Side-chain preferences of an antibody Fv against a putative methylated DNA-protein cysteine methyltransferase from Moritella

The target, the Moritella protein or a domain of it, had the sequence: MNNFDLQVFALVYQVPEGKVATYGDIAKLAGMPSHARQVGKVLSRLPADSKLPWYRIVNSQGKISLQGSRGDYQRQQLAAEGIPLSVHCTISLKTYRM

The starting antibody had these variable domains: VH: QVQLQQSGPRLVRPSQTLSLTCAISGDSVSNGLYEWSWIRQSPSRGLEWLGRTFYDEEWENDYAVSVKSRITVNPDTSRNQFTLQLNSVTPEDTALYYCARGPNEVREGEEYFDYWGQGTLVTVSS VL: QSALTQPASVSGSPGQSITISCTGTSSDVEFLDYVSWYQQHPDKAPKVLLYEVSKRPSGVSSRFSGSKSGNTASLTISGLQAEDQADYHCSSDDSDAREVFGGGTKLTVL

Backbone model:
């Protein structure tokens, strides 16, 4: 596990319940603004039931683009936190972005 | 259908600046889901990624270490294009230059350069 | 000098299977989980065949398959055809999240 991975985990842990961040937000906070793709790769290796709230990380359009059960879990967790999702699985970044 | 159309000179003298343009249709250079790269190809080096630009609330750039001191990649939102400038060229910069689109944010999905320009062969010679 | 090493050339006959290797440096095995493969015919831009080691984009023939073992990724072409004669490139990110390409492999179909 390298230093970037640990930074991503620490930053994701800080995303409050009821709020989201983008992959780009995490990369910028880690001092690596060009690494949004790498944030996604780091988080994709976590088990779905990880204590880290990876499900609070969404794309720059506010969409959940994950397929299958992992995307379903993300939608369920965000709904449980009171974050409304449109029929197109879009979140208001104006309202819910940390 | 996304298309990338390249333009620029085919002959550049040593010590001059190589400038190429990649015009985009079917997408926006400011589309935050994608990044816009320059890649070159030569017999001695194969394919070599040079750098990228992308938009995420502000414009970001990332460049290969080998060219970082000489390269600039600039977006132009008004013309929906992005450019390569490579300063102080030598004959070792002779190559076939491509622009390409790739995903900016990683998902469980397609992570590759999906659209490429037609290529521009640039010769650096006296 | 590339962090990804490919053989310079490979040959095979129509109908055979061939394999092209892409070997990374020993310390970055997990970067090979995201290897992509590109096919390039003369005077054409590269075209993706595989991503994430073994996944095929829509429209790519199932004759192209990929695998990984240790720090080596492999592209296998089964049922070799004349039109498979091309250059093949692997790519991945390096540890600084910059794109790296292998040196390329020229496939000759005899």

The site centred on a helical stretch of the target carrying R37, Q38, K41 and S44, flanked by K28, the loop from P33 to H35, and loop residues N59 to Q61 and L66. In the starting design, heavy-chain E35 and E111 and light-chain D93 and E99 formed an acidic cluster around target R37 and K41. Nothing was measured experimentally; all structures and binding effects were computational predictions. Residues are numbered sequentially along each chain, not by an antibody scheme.

The first step combined F to N at heavy-chain position 54 with E to R at heavy-chain position 60. Predicted affinity was about the same, and the starting design was retained. The phenylalanine had rested against target S34, whereas the asparagine found no lasting partner. The arginine lay against target P33, as the glutamate had, and heavy-chain D56 lost its salt bridge to target K28. Either both edits mattered little or their effects cancelled.

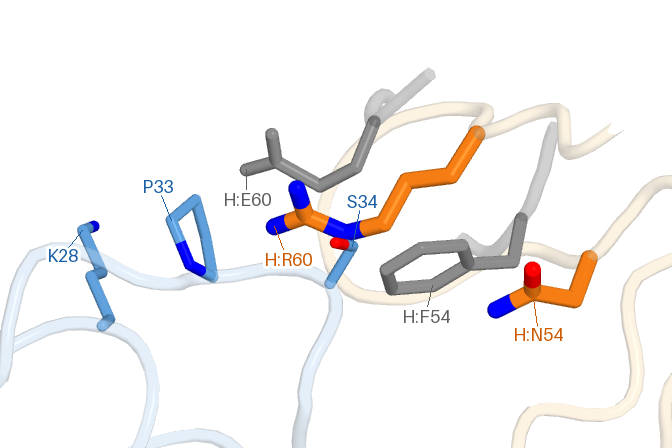
Heavy-chain F to N at position 54 and E to R at position 60, with old side chains gray, new ones orange, and target K28, P33 and S34 blue. Dashes in these pictures mark polar contacts in a single prediction; the text follows the consensus of the predictions, so the two can differ.

The next step paired R to T at heavy-chain position 52 with E to D at heavy-chain position 57, and computed binding went down. The arginine had hydrogen-bonded to the backbone of target S34, and the glutamate had formed a salt bridge with target R97. Shorter side chains might not reach these partners, but the variant could not be placed reliably, and neither edit could be singled out.

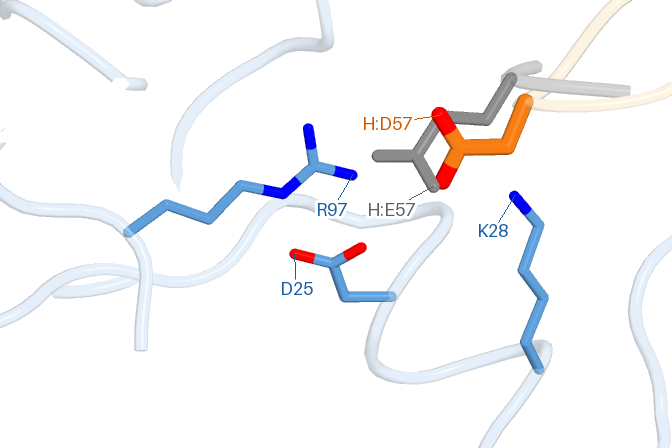
Heavy-chain E to D at position 57, overlaid on the earlier design's pose, with target D25, K28 and R97.

Making E to W at heavy-chain position 57 together with A to T at light-chain position 97 was computed to be unfavorable. Tryptophan could not supply the charge that had paired with target R97, and threonine added bulk where the alanine had fitted against target H35 and Q38. Either might have been responsible, and the variant's binding geometry was uncertain.

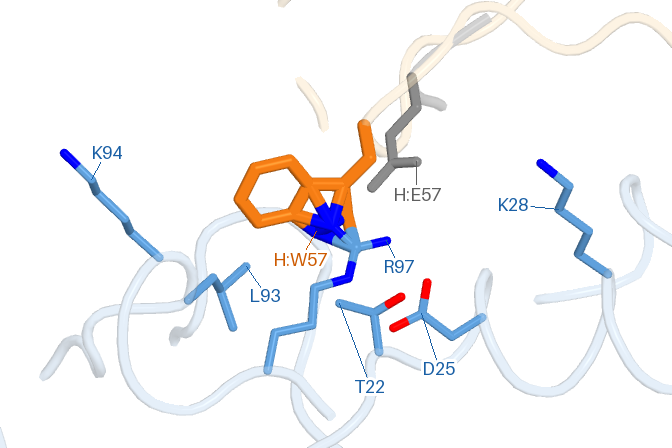
Heavy-chain E to W at position 57, with target D25, K28, K94 and R97.

With E to Y at heavy-chain position 105, in CDR-H3, the modelled interaction got weaker. The glutamate had lain along target N59 and S60 and hydrogen-bonded to the S60 backbone. An aromatic ring may have fitted this polar niche poorly, although no dependable structure was obtained to show it.

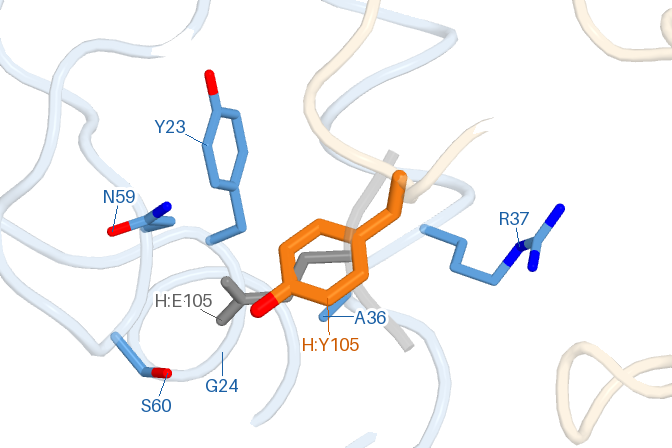
Heavy-chain E to Y at position 105, among target Y23, G24, N59 and S60.

In CDR-H1, G to H at heavy-chain position 32 left computed binding essentially unchanged and was not kept. The glycine had only grazed target S60, while the histidine leaned on target Q61. Nearby, target K28 exchanged heavy-chain D56 for heavy-chain E58 as its salt-bridge partner, and light-chain D93 lost its bridge to target R37. Gains and losses appeared to balance.

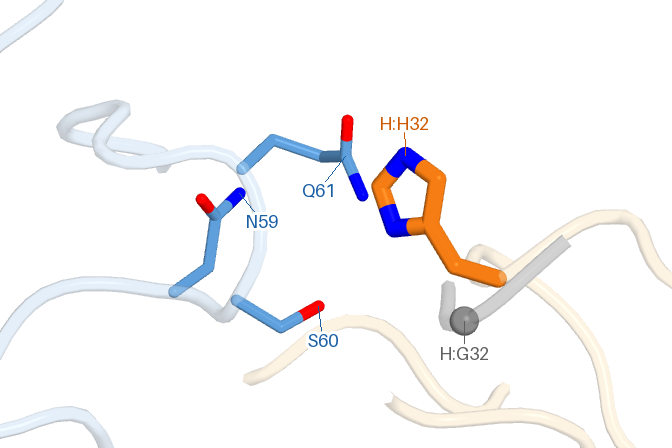
Heavy-chain G to H at position 32, beside target N59, S60 and Q61.

The edit D to N at heavy-chain position 56, in CDR-H2, gave lower predicted affinity. The aspartate had held target K28 through packing, a backbone hydrogen bond and a salt bridge. Asparagine is nearly the same size but neutral, so the missing charge was the likely cause, though the variant's own contacts could not be assigned with confidence.

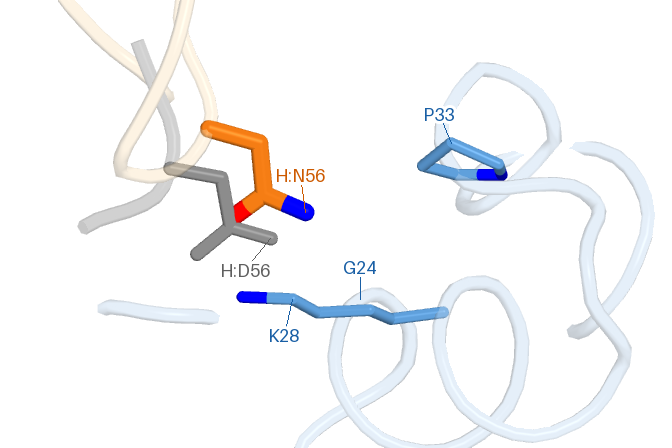
Heavy-chain D to N at position 56, with target G24, K28 and P33.

The following step made G to T at heavy-chain position 32 and G to R at heavy-chain position 102. Computed binding went up, and this became the best design so far. The threonine hydrogen-bonded to target S60 through backbone and side chain, replacing a marginal contact. The arginine, where glycine had had no stable partner, brought a positive charge close to target R37, which would ordinarily be repulsive. Heavy-chain E105 and R107 also gained hydrogen bonds to the backbones of target G24 and L43, respectively. This step alone could not divide the credit between the edits.

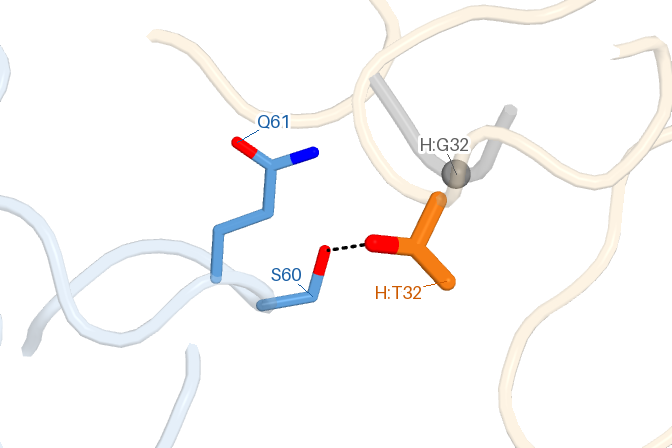
Heavy-chain G to T at position 32, beside target S60 and Q61.

On that background, E to T at heavy-chain position 35 and E to R at heavy-chain position 111 made the modelled interaction much weaker. The glutamates had formed salt bridges with target R37 and K41, respectively. No trustworthy pose emerged, but removing these acids and adding a cation probably spoiled the charge match with the basic helix.

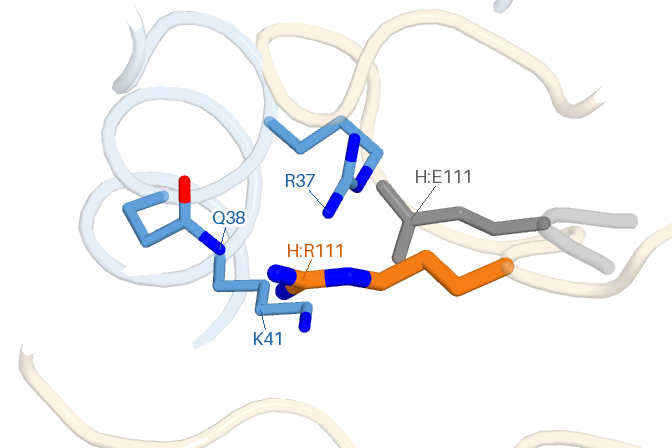
Heavy-chain E to R at position 111, overlaid on the earlier design's pose, with target R37, Q38 and K41.

After the single edit E to Y at heavy-chain position 111, predicted affinity was much lower. The tyrosine lay against target R37 and K41, but the salt bridge to K41 was gone, and heavy-chain E105 lost its hydrogen bonds to the backbones of target G24 and S60. Packing apparently could not substitute for a negative charge here.

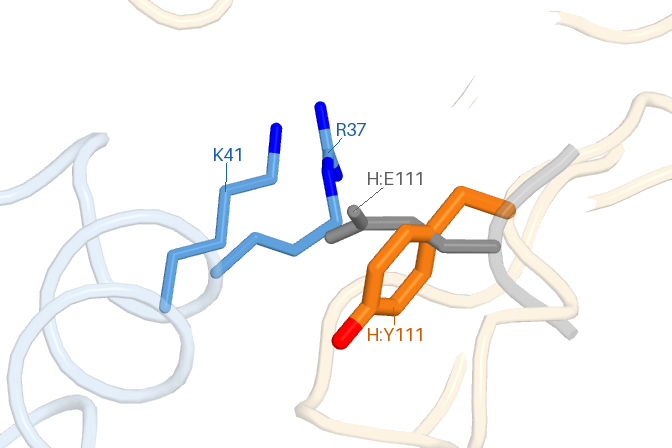
Heavy-chain E to Y at position 111, with target R37 and K41.

The edit E to D at heavy-chain position 111 was computed to be favorable and was carried forward. The glutamate had paired with target K41 and simply rested against R37, whereas the aspartate formed salt bridges with both. Being one methylene shorter seemed to place the carboxylate better between them, even though heavy-chain E35 lost its own bridge to target R37.

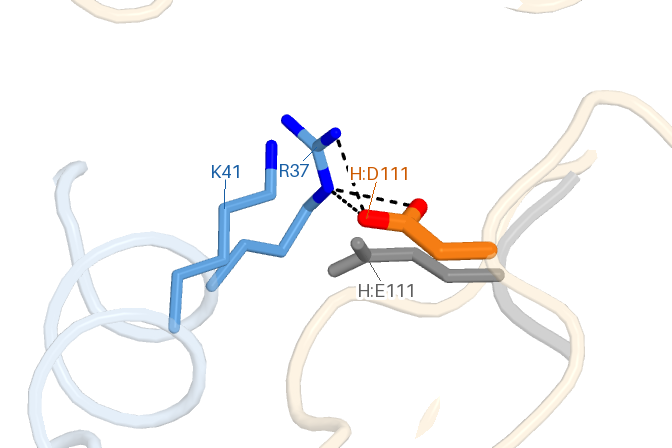
Heavy-chain E to D at position 111, with target R37 and K41.

Next, R to G at heavy-chain position 102 restored the starting residue, and computed binding went down. The arginine had by now settled against target R37, a contact the glycine could not maintain, and the return of the heavy-chain E35 salt bridge did not compensate. The arginine therefore contributed in this background and was retained, perhaps because the surrounding acids offset its charge.

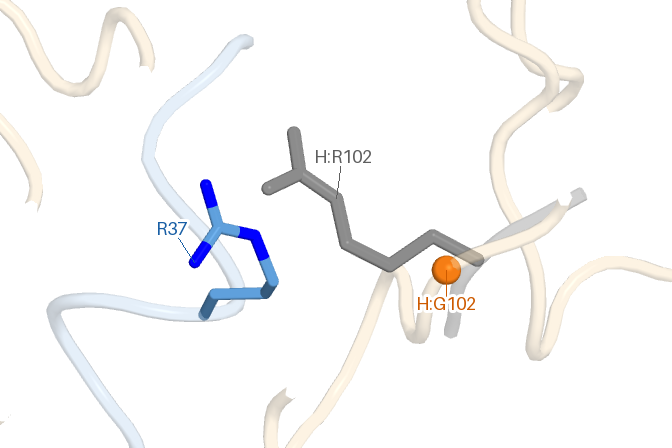
Heavy-chain R to G at position 102, next to target R37.

Combining D to Y at heavy-chain position 111 with D to Q at light-chain position 96 was computed to be strongly unfavorable. The tyrosine replaced the salt bridges to target R37 and K41 with packing alone, while the light-chain residue only brushed target H35 before and after. Given the earlier tyrosine result, the heavy-chain edit was the likelier cause.

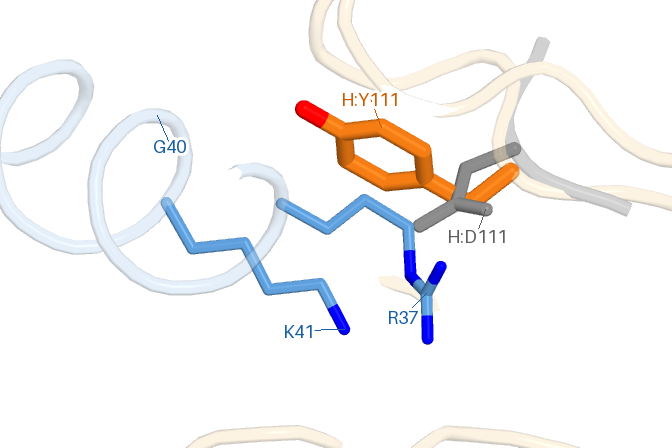
Heavy-chain D to Y at position 111, with target R37, G40 and K41.

With E to Y at heavy-chain position 60, in CDR-H2, predicted affinity was much higher, giving a new best design so far. The glutamate had touched only target P33, but the tyrosine spanned P33 and K28. Heavy-chain D62 gained a hydrogen bond to target S34 as heavy-chain R52 lost its own, and heavy-chain E35 again paired with target R37. A flat aromatic face plausibly suited the proline ring and the lysine's aliphatic stem better than glutamate, or the arginine tried earlier, had done.

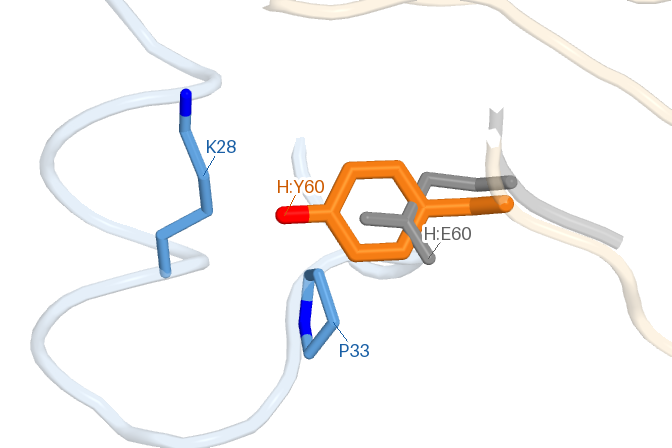
Heavy-chain E to Y at position 60, with target K28 and P33.

In the same loop, D to E at heavy-chain position 56 sent computed binding sharply down. The longer acid kept a salt bridge to target R97 but let go of K28, reaching instead to target T22 and G24 and approaching the negatively charged D25. Together with the asparagine result, this suggested that the position needed both the charge and the short reach of aspartate.

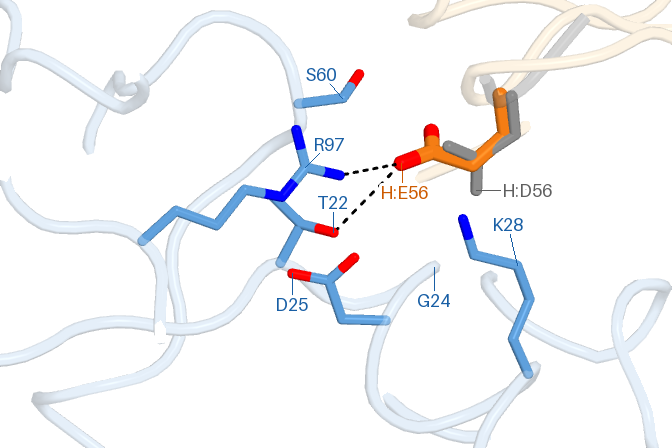
Heavy-chain D to E at position 56, among target T22, G24, D25, K28 and R97.

After E to S at heavy-chain position 108, in CDR-H3, the modelled interaction got weaker. The glutamate had packed against target L66, whereas the serine scarcely reached S65 and L66. Neighbouring heavy-chain R107 also lost its hydrogen bonds to target S44, so the longer side chain may have helped to seat the loop.

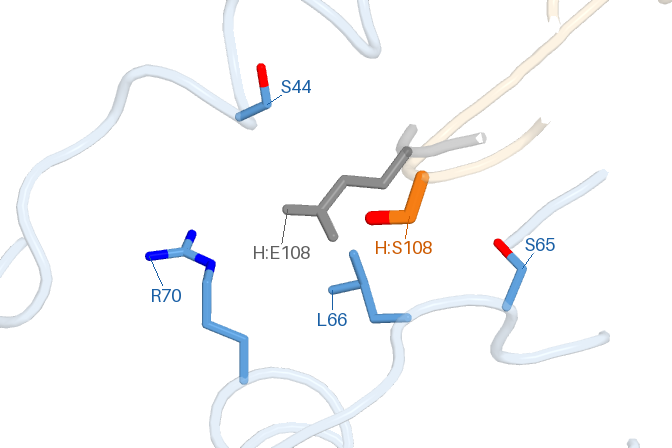
Heavy-chain E to S at position 108, with target S44, S65, L66 and R70.

Another step joined E to Q at heavy-chain position 108 with D to N at light-chain position 96. Predicted affinity held level, and neither edit was adopted. The glutamine preserved the contact with target L66 and added a hydrogen bond to the backbone of target Q67, while the light-chain residue remained at the fringe of target H35. Length thus seemed to matter more than charge at heavy-chain position 108.

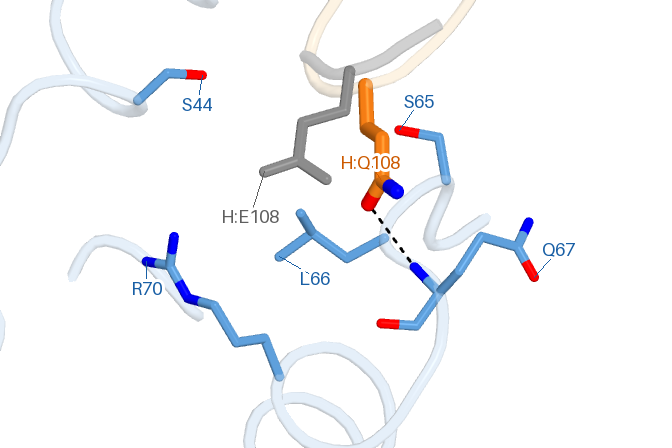
Heavy-chain E to Q at position 108, with target S65, L66, Q67 and R70.

The edit T to S at heavy-chain position 32 was computed to be roughly neutral, and threonine stayed. Serine kept the side-chain hydrogen bond to target S60 but not the backbone one, implying that neither that backbone bond nor the threonine methyl group was essential.

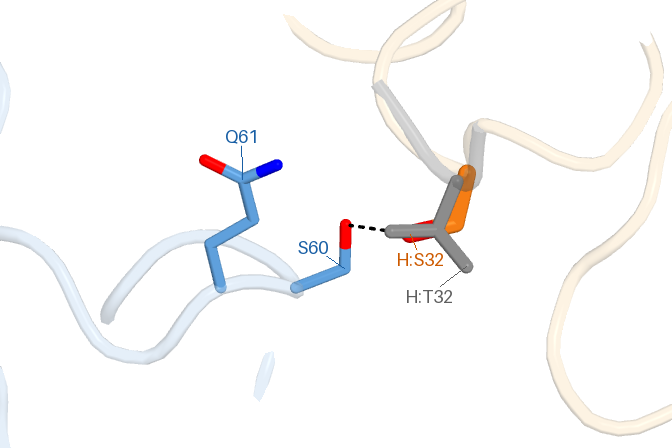
Heavy-chain T to S at position 32, beside target S60 and Q61.

When P to W at heavy-chain position 103 accompanied D to W at light-chain position 93, predicted affinity was lower. The proline had made slight contact with target R37, and its replacement made no persistent contact. The light-chain tryptophan covered target R37, Q38 and K41 without the aspartate's salt bridges and hydrogen bond, and heavy-chain R107 lost its hydrogen bonds to target S44. Removing an acid from the basic helix was a plausible cause, though the edits were not tested separately.

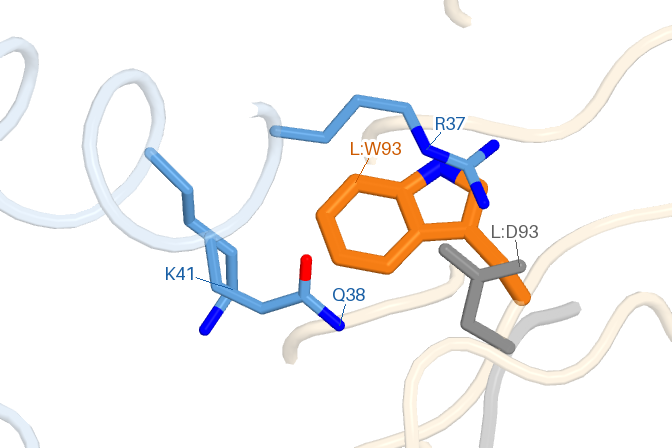
Light-chain D to W at position 93, with target R37, Q38 and K41.

The best design overall carried four heavy-chain edits: G to T at position 32, E to Y at position 60, G to R at position 102 and E to D at position 111. Its interface was confidently modelled, and its predicted affinity was much higher than that of the starting design.

Its sequences were: VH: QVQLQQSGPRLVRPSQTLSLTCAISGDSVSNTLYEWSWIRQSPSRGLEWLGRTFYDEEWYNDYAVSVKSRITVNPDTSRNQFTLQLNSVTPEDTALYYCARRPNEVREGEDYFDYWGQGTLVTVSS VL: QSALTQPASVSGSPGQSITISCTGTSSDVEFLDYVSWYQQHPDKAPKVLLYEVSKRPSGVSSRFSGSKSGNTASLTISGLQAEDQADYHCSSDDSDAREVFGGGTKLTVL

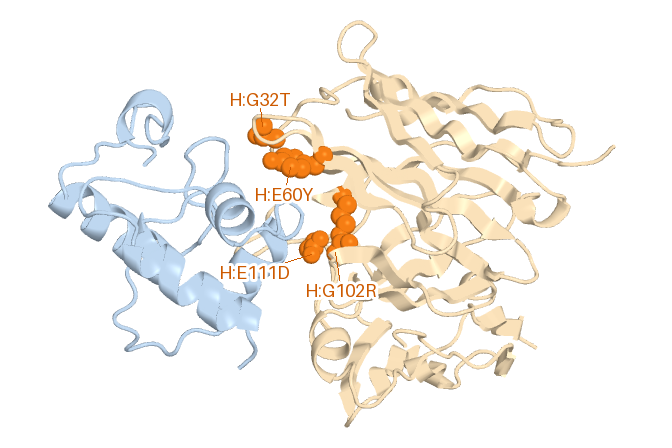
The whole final complex, with the target pale blue, the antibody pale orange, and side chains that differ from the start as orange spheres.

Taken together, the predictions favored a binder that met this target's basic residues with well-placed acids. Target R37 and K41 were best served by aspartate at heavy-chain position 111, alongside light-chain D93 and heavy-chain E35. Target K28 and R97 called for aspartate at heavy-chain position 56, with heavy-chain E57 beside it. Around these charged anchors, the predictions favored tyrosine at heavy-chain position 60 against target K28 and P33, arginine over glycine at heavy-chain position 102, and glutamate at heavy-chain position 105 against target N59 and S60. Threonine or serine served about equally at heavy-chain position 32, facing target S60, as did glutamate or glutamine at heavy-chain position 108, facing target L66. By the same predictions, the edits to avoid were aromatic or basic replacements for the acids facing target R37 and K41, a neutral or longer side chain at heavy-chain position 56, a bulky ring at heavy-chain position 105, and a short side chain at heavy-chain position 108.